The target was a nuclear transport factor 2 family protein from an unclassified Bradyrhizobium.

Target sequence: MPSRARLDEFIAVVVSGDHAGAIERYYTEDATMQENSAPPRVGRDVLVGQERATLDRVSDVVTTCVSSVLEGDRVAIHWIFDFTYPSGKTMRIDEVAMQEWRGDRIFRERFFYEPPKKA

Starting minibinder sequence: MNKELEEAVKKLTPEQQQQIEQLKYMASPENIMPGIAFDEAKQLAKSEKGAKAALLLIKYIIENDDDDFMRDDLEEIKAFLEEELKKR

Co-folded model of the target and the binder:
């Protein structure tokens, strides 16, 4: 199970905007991510690559941790991501990440959110 | 149109069918994750059957998309898939 210090370290990396680095450093090799009810995406290398692809398409991201809960191997984090695209368009994702940790790394994660707000 | 897409998807492996569902989800107006969508399209394009199914899906999404938010990204994915199929 993660320590509070380990969790806080992970959160700080994500808040810094280094989402891909957070995946590389804090997820297991066989980790999965699931967006709402979509099929899970599998494998840390796949997840890092997809996160890099996402970040490469935006001009800026502001990541806010609203709150977090830690109990044993389970973590819940309320994130807000504010993306700005080169066109000037913006997108806001307001989500809860439910995580299952295996030791000091994340093994399974599911994101829950309503359709992103766009402008 | 939907029938052609359904037939193309049936020819895919279970793994590729999951990738189609991922692409559909990430490219839809409700979820709009263009980086993930493009990566799923790239993985599907490793085979001719995958590329054909992905292209049919992207065309369907573009045809039914009133939002324009991702239109440039969707057109970019479409062009990538068209080029991959042209190479074969």
């Amino acid at each position: 199970m993660p320590s509070r210090a380990r969790l806080d370290e992970f959160i700080a990396v994500v808040v810094s905007g280094d989402h891909a680095g957070a995946i590389e450093r804090y997820y297991t090799e066989d980790a999965t991510m699931q967006e709402n009810s979509a099929p899970p995406r599998v494998g840390r290398d796949v997840l890092v690559g997809q996160e890099r692809a996402t970040l490469d398409r935006v001009s800026d991201v502001v990541t806010t941790c609203v709150s977090s809960v830690l109990e044993g191997d389970r973590v819940a984090i309320h994130w807000i991501f504010d993306f700005t695209y080169p066109s000037g368009k913006t997108m806001r994702i307001d989500e809860v990440a439910m995580q299952e940790w295996r030791g000091d790394r994340i093994f399974r994660e599911r994101f829950f959110y309503e359709p992103p707000k766009k402008a | 149109m939907n029938k052609e897409l359904e037939e193309a998807v049936k020819k895919l492996t279970p793994e590729q069918q999951q990738q189609i569902e991922q692409l559909k989800y990430m490219a839809s107006p409700e979820n709009i994750m263009p980086g993930i969508a493009f990566d799923e399209a790239k993985q599907l394009a490793k085979s001719e059957k995958g590329a054909k199914a992905a292209l049919l899906l992207i065309k369907y999404i573009i045809e039914n998309d009133d939002d324009d938010f991702m239109r440039d990204d969707l057109e970019e994915i479409k062009a990538f898939l068209e080029e991959e199929l042209k190479k074969r």

Nothing was measured experimentally; the structures and the effects on binding were all computational predictions.

The replacement G35F, in helix 3 of the binder, was predicted to weaken affinity for the target. The glycine had only grazed A53, T54 and R57 on a target helix, and with phenylalanine the complex could not be modelled reliably. There was probably too little room for a ring, though no dependable structure showed this. The starting design was retained.

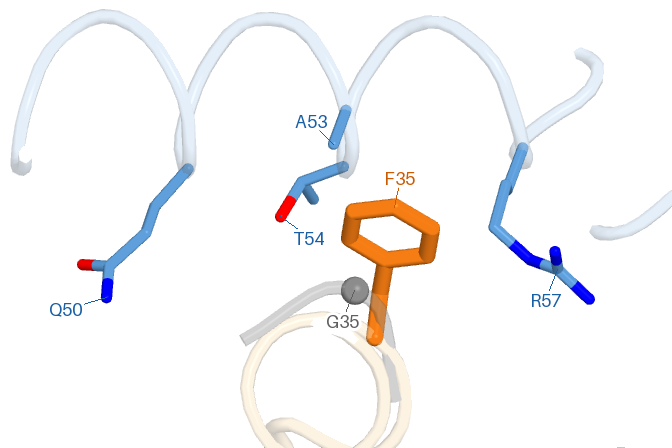
G35F beside target Q50, A53, T54 and R57, with the old side chain in gray, the new one in orange and target residues in blue. The close-ups each come from a single predicted structure, whose polar contacts are dashed; some don't hold up in repeat predictions, and the text doesn't count them.

The D39Y replacement, one turn along the same helix, greatly boosted predicted affinity. Aspartate had touched and hydrogen-bonded to target Q50, whereas tyrosine lay against both G49 and Q50. A glycine leaves a helix surface exposed, and a flat ring plausibly covered it better than a short, charged group. Elsewhere, binder Q18 gained a hydrogen bond to the backbone of target P40, while binder Q22 and I36 lost their packing against target P39 and R41, respectively. D39Y was carried forward.

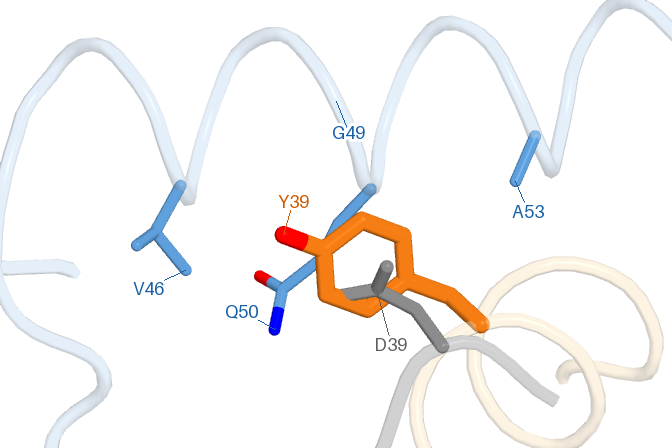
D39Y with target V46, G49, Q50 and A53.

The computed effect of Q22I, in binder helix 2, was beneficial. Glutamine had hydrogen-bonded to the backbone of target P39 and rested against R41 in the same loop; isoleucine kept only the R41 contact. An exposed hydrogen bond competes with water, so a nonpolar group against the arginine's hydrocarbon stem may have been worth more. Q22I joined D39Y in the best design so far.

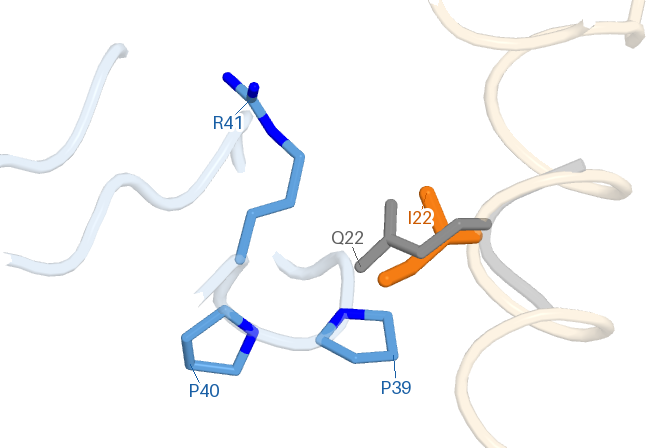
Q22I with target P39, P40 and R41.

All told, the M33N mutant was predicted to bind about as well as the best design so far. This binder loop position exchanged methionine's nonpolar contact with target I93 for a hydrogen bond from asparagine to target T54. The gain apparently offset the loss, and methionine stayed.

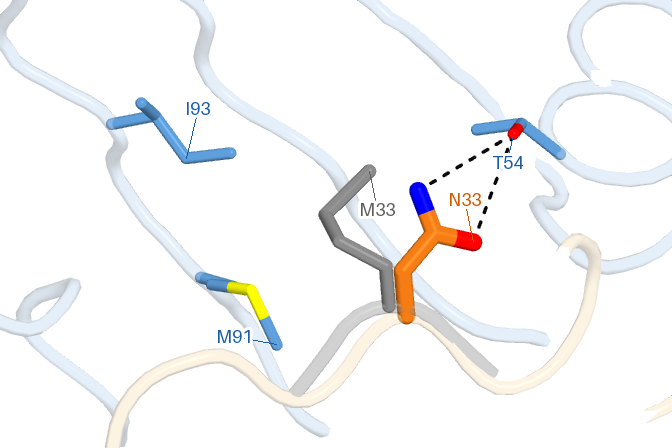
M33N with target T54, M91 and I93.

With N31S in the same binder loop, the complex was expected to be more stable. Asparagine had merely brushed target N36, while the shorter serine formed a hydrogen bond to target Y113. Binder I22, M26 and I32 also gained contacts with target P39, R41 and M91, respectively, although the backbone of binder P29 lost its hydrogen bond to target K118. The small hydroxyl-bearing side chain may have helped the loop and the preceding helix settle onto the target. N31S was kept, making Q22I+N31S+D39Y the best design so far.

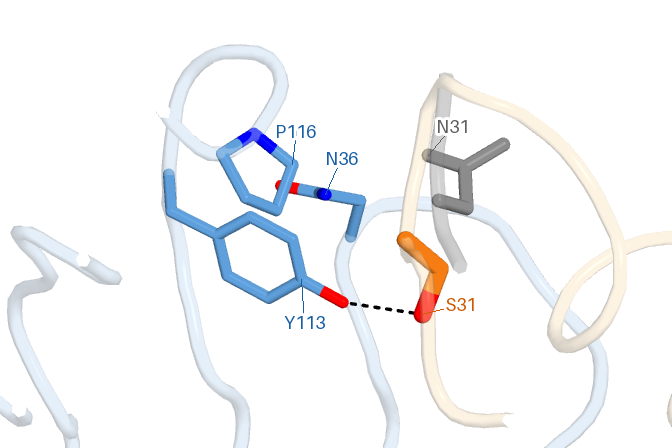
N31S with target N36, Y113 and P116.

Y39K, in binder helix 3, weakened predicted affinity. In the best design so far, tyrosine covered target V46, G49 and Q50. Lysine kept G49 and Q50 but reached A53 instead of V46, and binder P34 came against target R57. A flexible, charged chain was presumably a poorer cover for this helical surface than a ring, and it was not adopted.

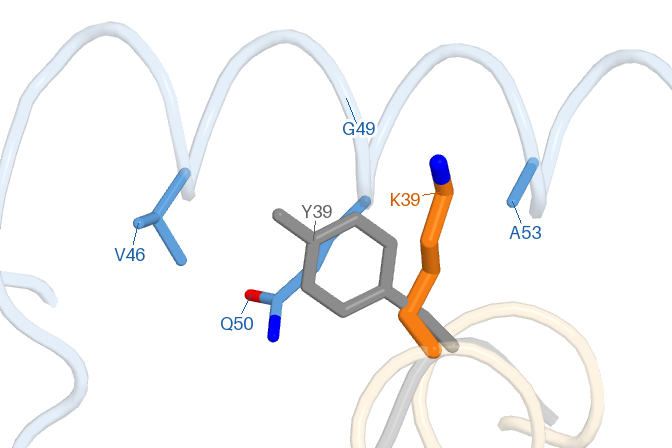
Y39K with target V46, G49, Q50 and A53.

The Y39F replacement left modelled affinity essentially intact. Phenylalanine met target V46, G49 and Q50 just as tyrosine had. Since the two differ only by a hydroxyl, the comparison suggested that the ring supplied the benefit at this position. Tyrosine remained in place.

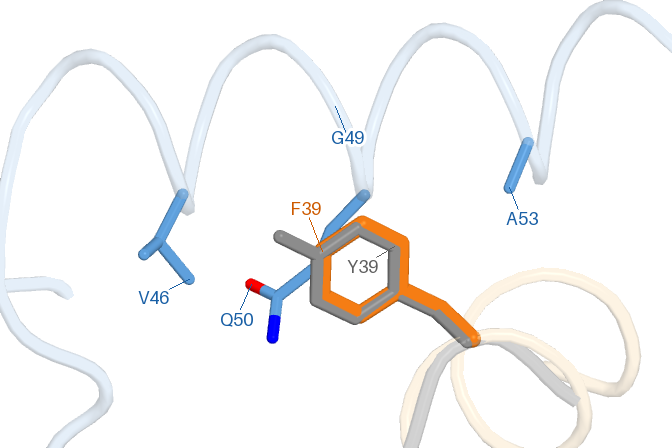
Y39F with target V46, G49, Q50 and A53.

The predicted effect of F69Q, in a binder loop, was severely detrimental. Phenylalanine had nestled among the target strand residues Y85, K89, T90, M91 and K118; glutamine left all of them and touched target P116. Binder I32 picked up target I93 and Y113, but binder Q18, E21 and I22 all parted from target P39. Such distant changes suggested that the ring had anchored the binder's overall position, a role the polar amide could not fill. F69 was retained.

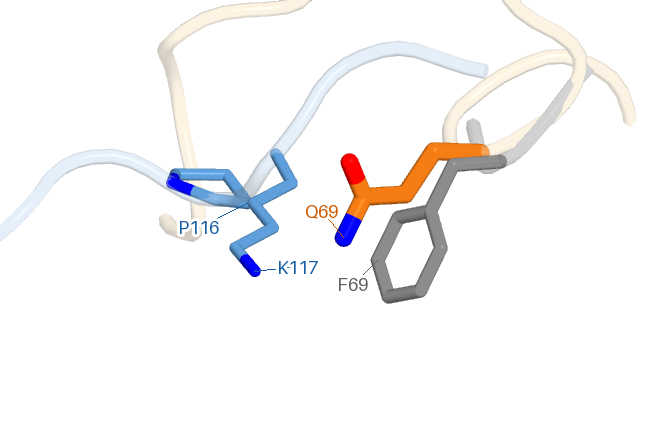
F69Q with target P116 and K117, the old binder superimposed on the new pose.

On balance, the Q18N mutant bound about the same in the predictions. Shortening this side chain in binder helix 2 reduced its packing on target P39 to a glancing approach to P39 and P40, and binder I22 also lost touch with that P39. These contacts seemed to contribute little, and the replacement was left out.

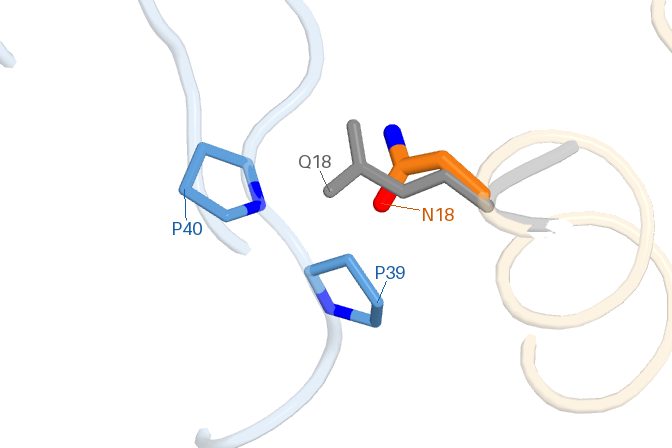
Q18N with target P39 and P40.

Once the binder acquired D73Q in helix 5, the complex was predicted to be less stable. The aspartate's salt bridge to target R57 became a hydrogen bond from neutral glutamine. Binder F38 gained a contact with that arginine, and binder I22 lost its contact with target P39. The likeliest reading was that the arginine favored a negative partner over a merely polar one. Aspartate stayed.

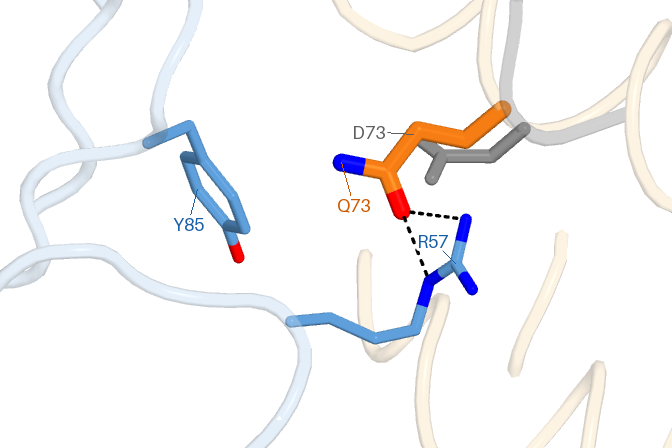
D73Q with target R57 and Y85.

I32A, in the binder loop before helix 3, left predicted affinity about where it was. Isoleucine had lain against target M91, P116 and K118, whereas alanine scarcely reached target Y85, M91 and K118. The surrounding loop may have compensated: the backbone of binder P29 hydrogen-bonded to target K118, and binder M33 and P34 met target T54 and Y85, respectively. Against this, binder I22, I36 and Y39 lost their respective contacts with target P39, R41 and V46. With no net advantage, alanine was not taken up.

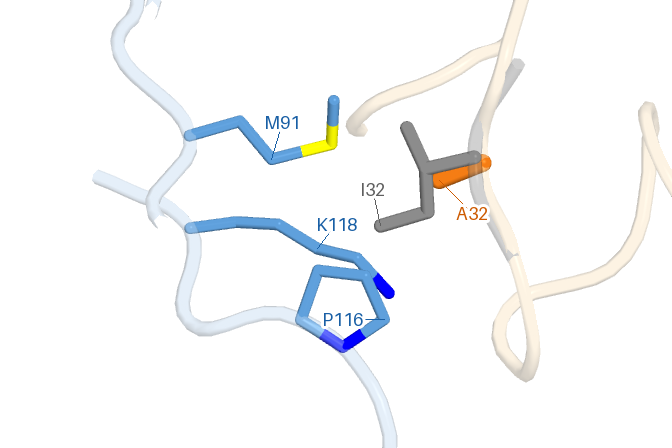
I32A with target M91, P116 and K118.

The I32K replacement compromised computed affinity. Lysine still touched target M91 and hydrogen-bonded to the backbone of target P116, but no longer packed against target K118. That residue also lost its salt bridge to binder D67, while binder D73 gained one to target K89, amid other shifts in packing. Because alanine had been tolerated, the absence of isoleucine was an unlikely cause; a positive charge close to target K118 offered a better explanation. Isoleucine was kept.

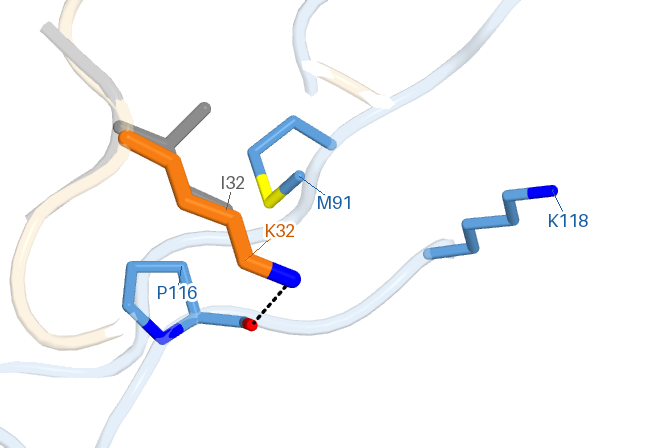
I32K with target M91, P116 and K118.

The effect of Y39I on predicted affinity was strongly detrimental. From binder helix 3, isoleucine contacted target Q50 and A53 but left V46 and G49 uncovered, and binder P34 met target R57, as it had with Y39K. Hydrophobicity alone was evidently insufficient. A side chain branched near the backbone probably could not lie along the target helix as the rings did, or even reach target G49 as lysine did. The design kept its tyrosine.

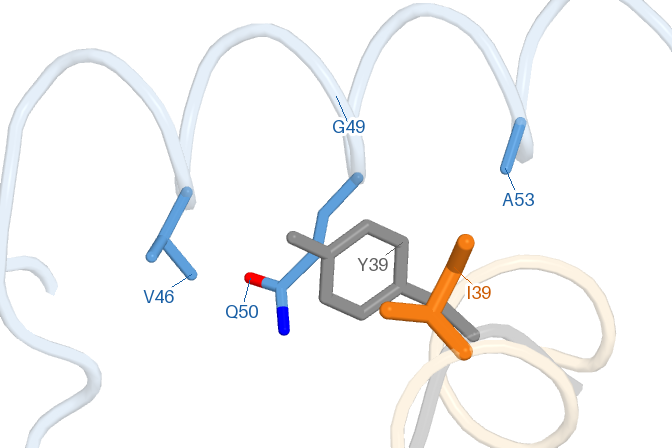
Y39I with target V46, G49, Q50 and A53.

Overall, the E30P mutant was expected to bind more weakly. Glutamate in this binder loop had only skirted target N36, Y113, P115 and P116. Proline settled against target P115, but binder Q18 and I22 lost target P39, and binder M26 lost target R41. Proline's restricted backbone may have disturbed the seating of helix 2, outweighing the local gain. The mutant was set aside.

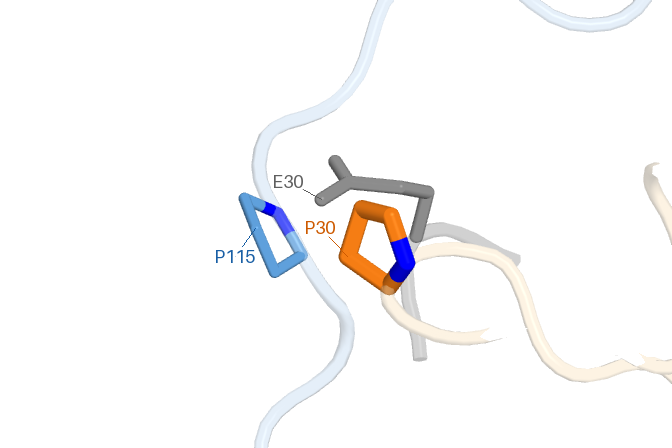
E30P with target P115.

With G35S in binder helix 3, the modelled complex was far less stable. Where glycine had made only marginal contact, serine pressed against target A53 and T54 and hydrogen-bonded to the latter, while binder M26 lost target R41. The contacts alone did not explain so large a penalty. Together with G35F, the result suggested that the two helices approached too closely to accept even a small side chain. Glycine was retained.

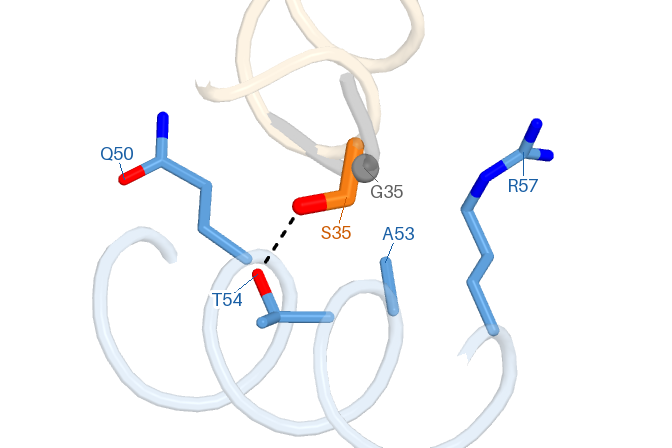
G35S with target Q50, A53, T54 and R57.

Y25W, in binder helix 2, sharply weakened predicted affinity. Tyrosine had rested on target E35 and A38 and hydrogen-bonded to target N36. Tryptophan touched the same residues without the hydrogen bond, and binder Q18, E21 and I22 all lost contact with target P39. The missing hydroxyl, displacement of the helix by the larger ring, or both could have been responsible. Tyrosine stayed.

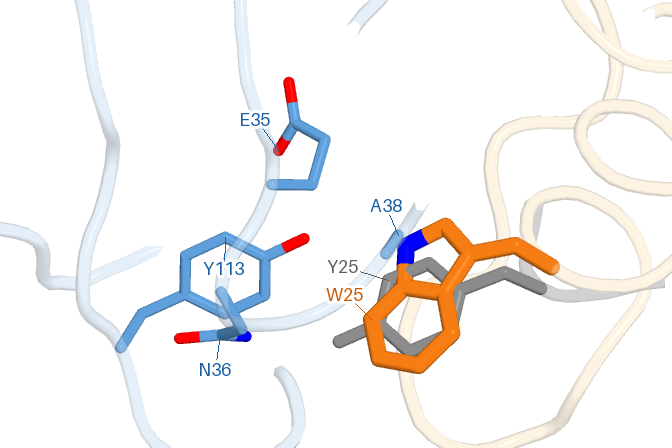
Y25W with target E35, N36, A38 and Y113.

The best design overall was Q22I+N31S+D39Y, which ranked far above the start in predicted binding and had a confidently modelled interface.

Final sequence: MNKELEEAVKKLTPEQQQQIEILKYMASPESIMPGIAFYEAKQLAKSEKGAKAALLLIKYIIENDDDDFMRDDLEEIKAFLEEELKKR

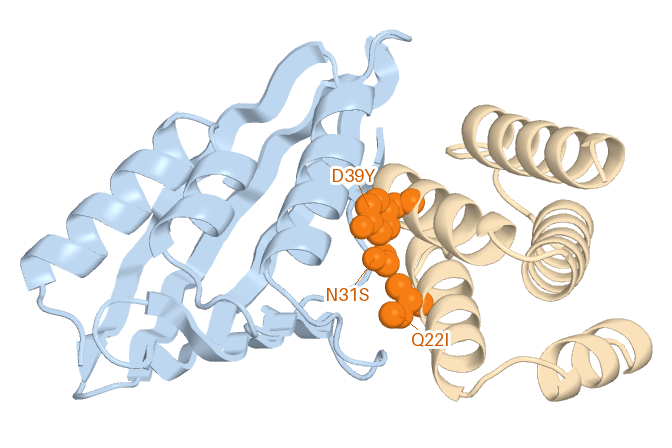
The whole final complex, with the target in pale blue, the binder in pale orange and the side chains that differ from the start as orange spheres.

The predictions favored a binder built around well-fitted aromatic side chains: phenylalanine at 69 against the target strands around Y85 and M91, tyrosine or phenylalanine at 39 across target V46, G49 and Q50, and tyrosine at 25 hydrogen-bonded to target N36. They also favored small residues at particular sites, with glycine at binder position 35 facing the target helix and serine at 31 bonding to target Y113. Isoleucine was preferred to glutamine at binder position 22, beside target P39 and R41, and an acidic side chain was preferred at 73, opposite target R57. Binder E76 and D67 made further salt bridges to target R57 and K118, respectively, though neither was varied.

Binder positions 18 and 33 tolerated asparagine, and 32 tolerated alanine. The predictions argued against adding a side chain at 35, removing the ring at 39 or 69, substituting tryptophan at 25, neutralizing 73, and placing lysine at 32 or proline at 30. Throughout, suitable shape and charge appeared to be better guides to predicted affinity than the mere gain of a contact.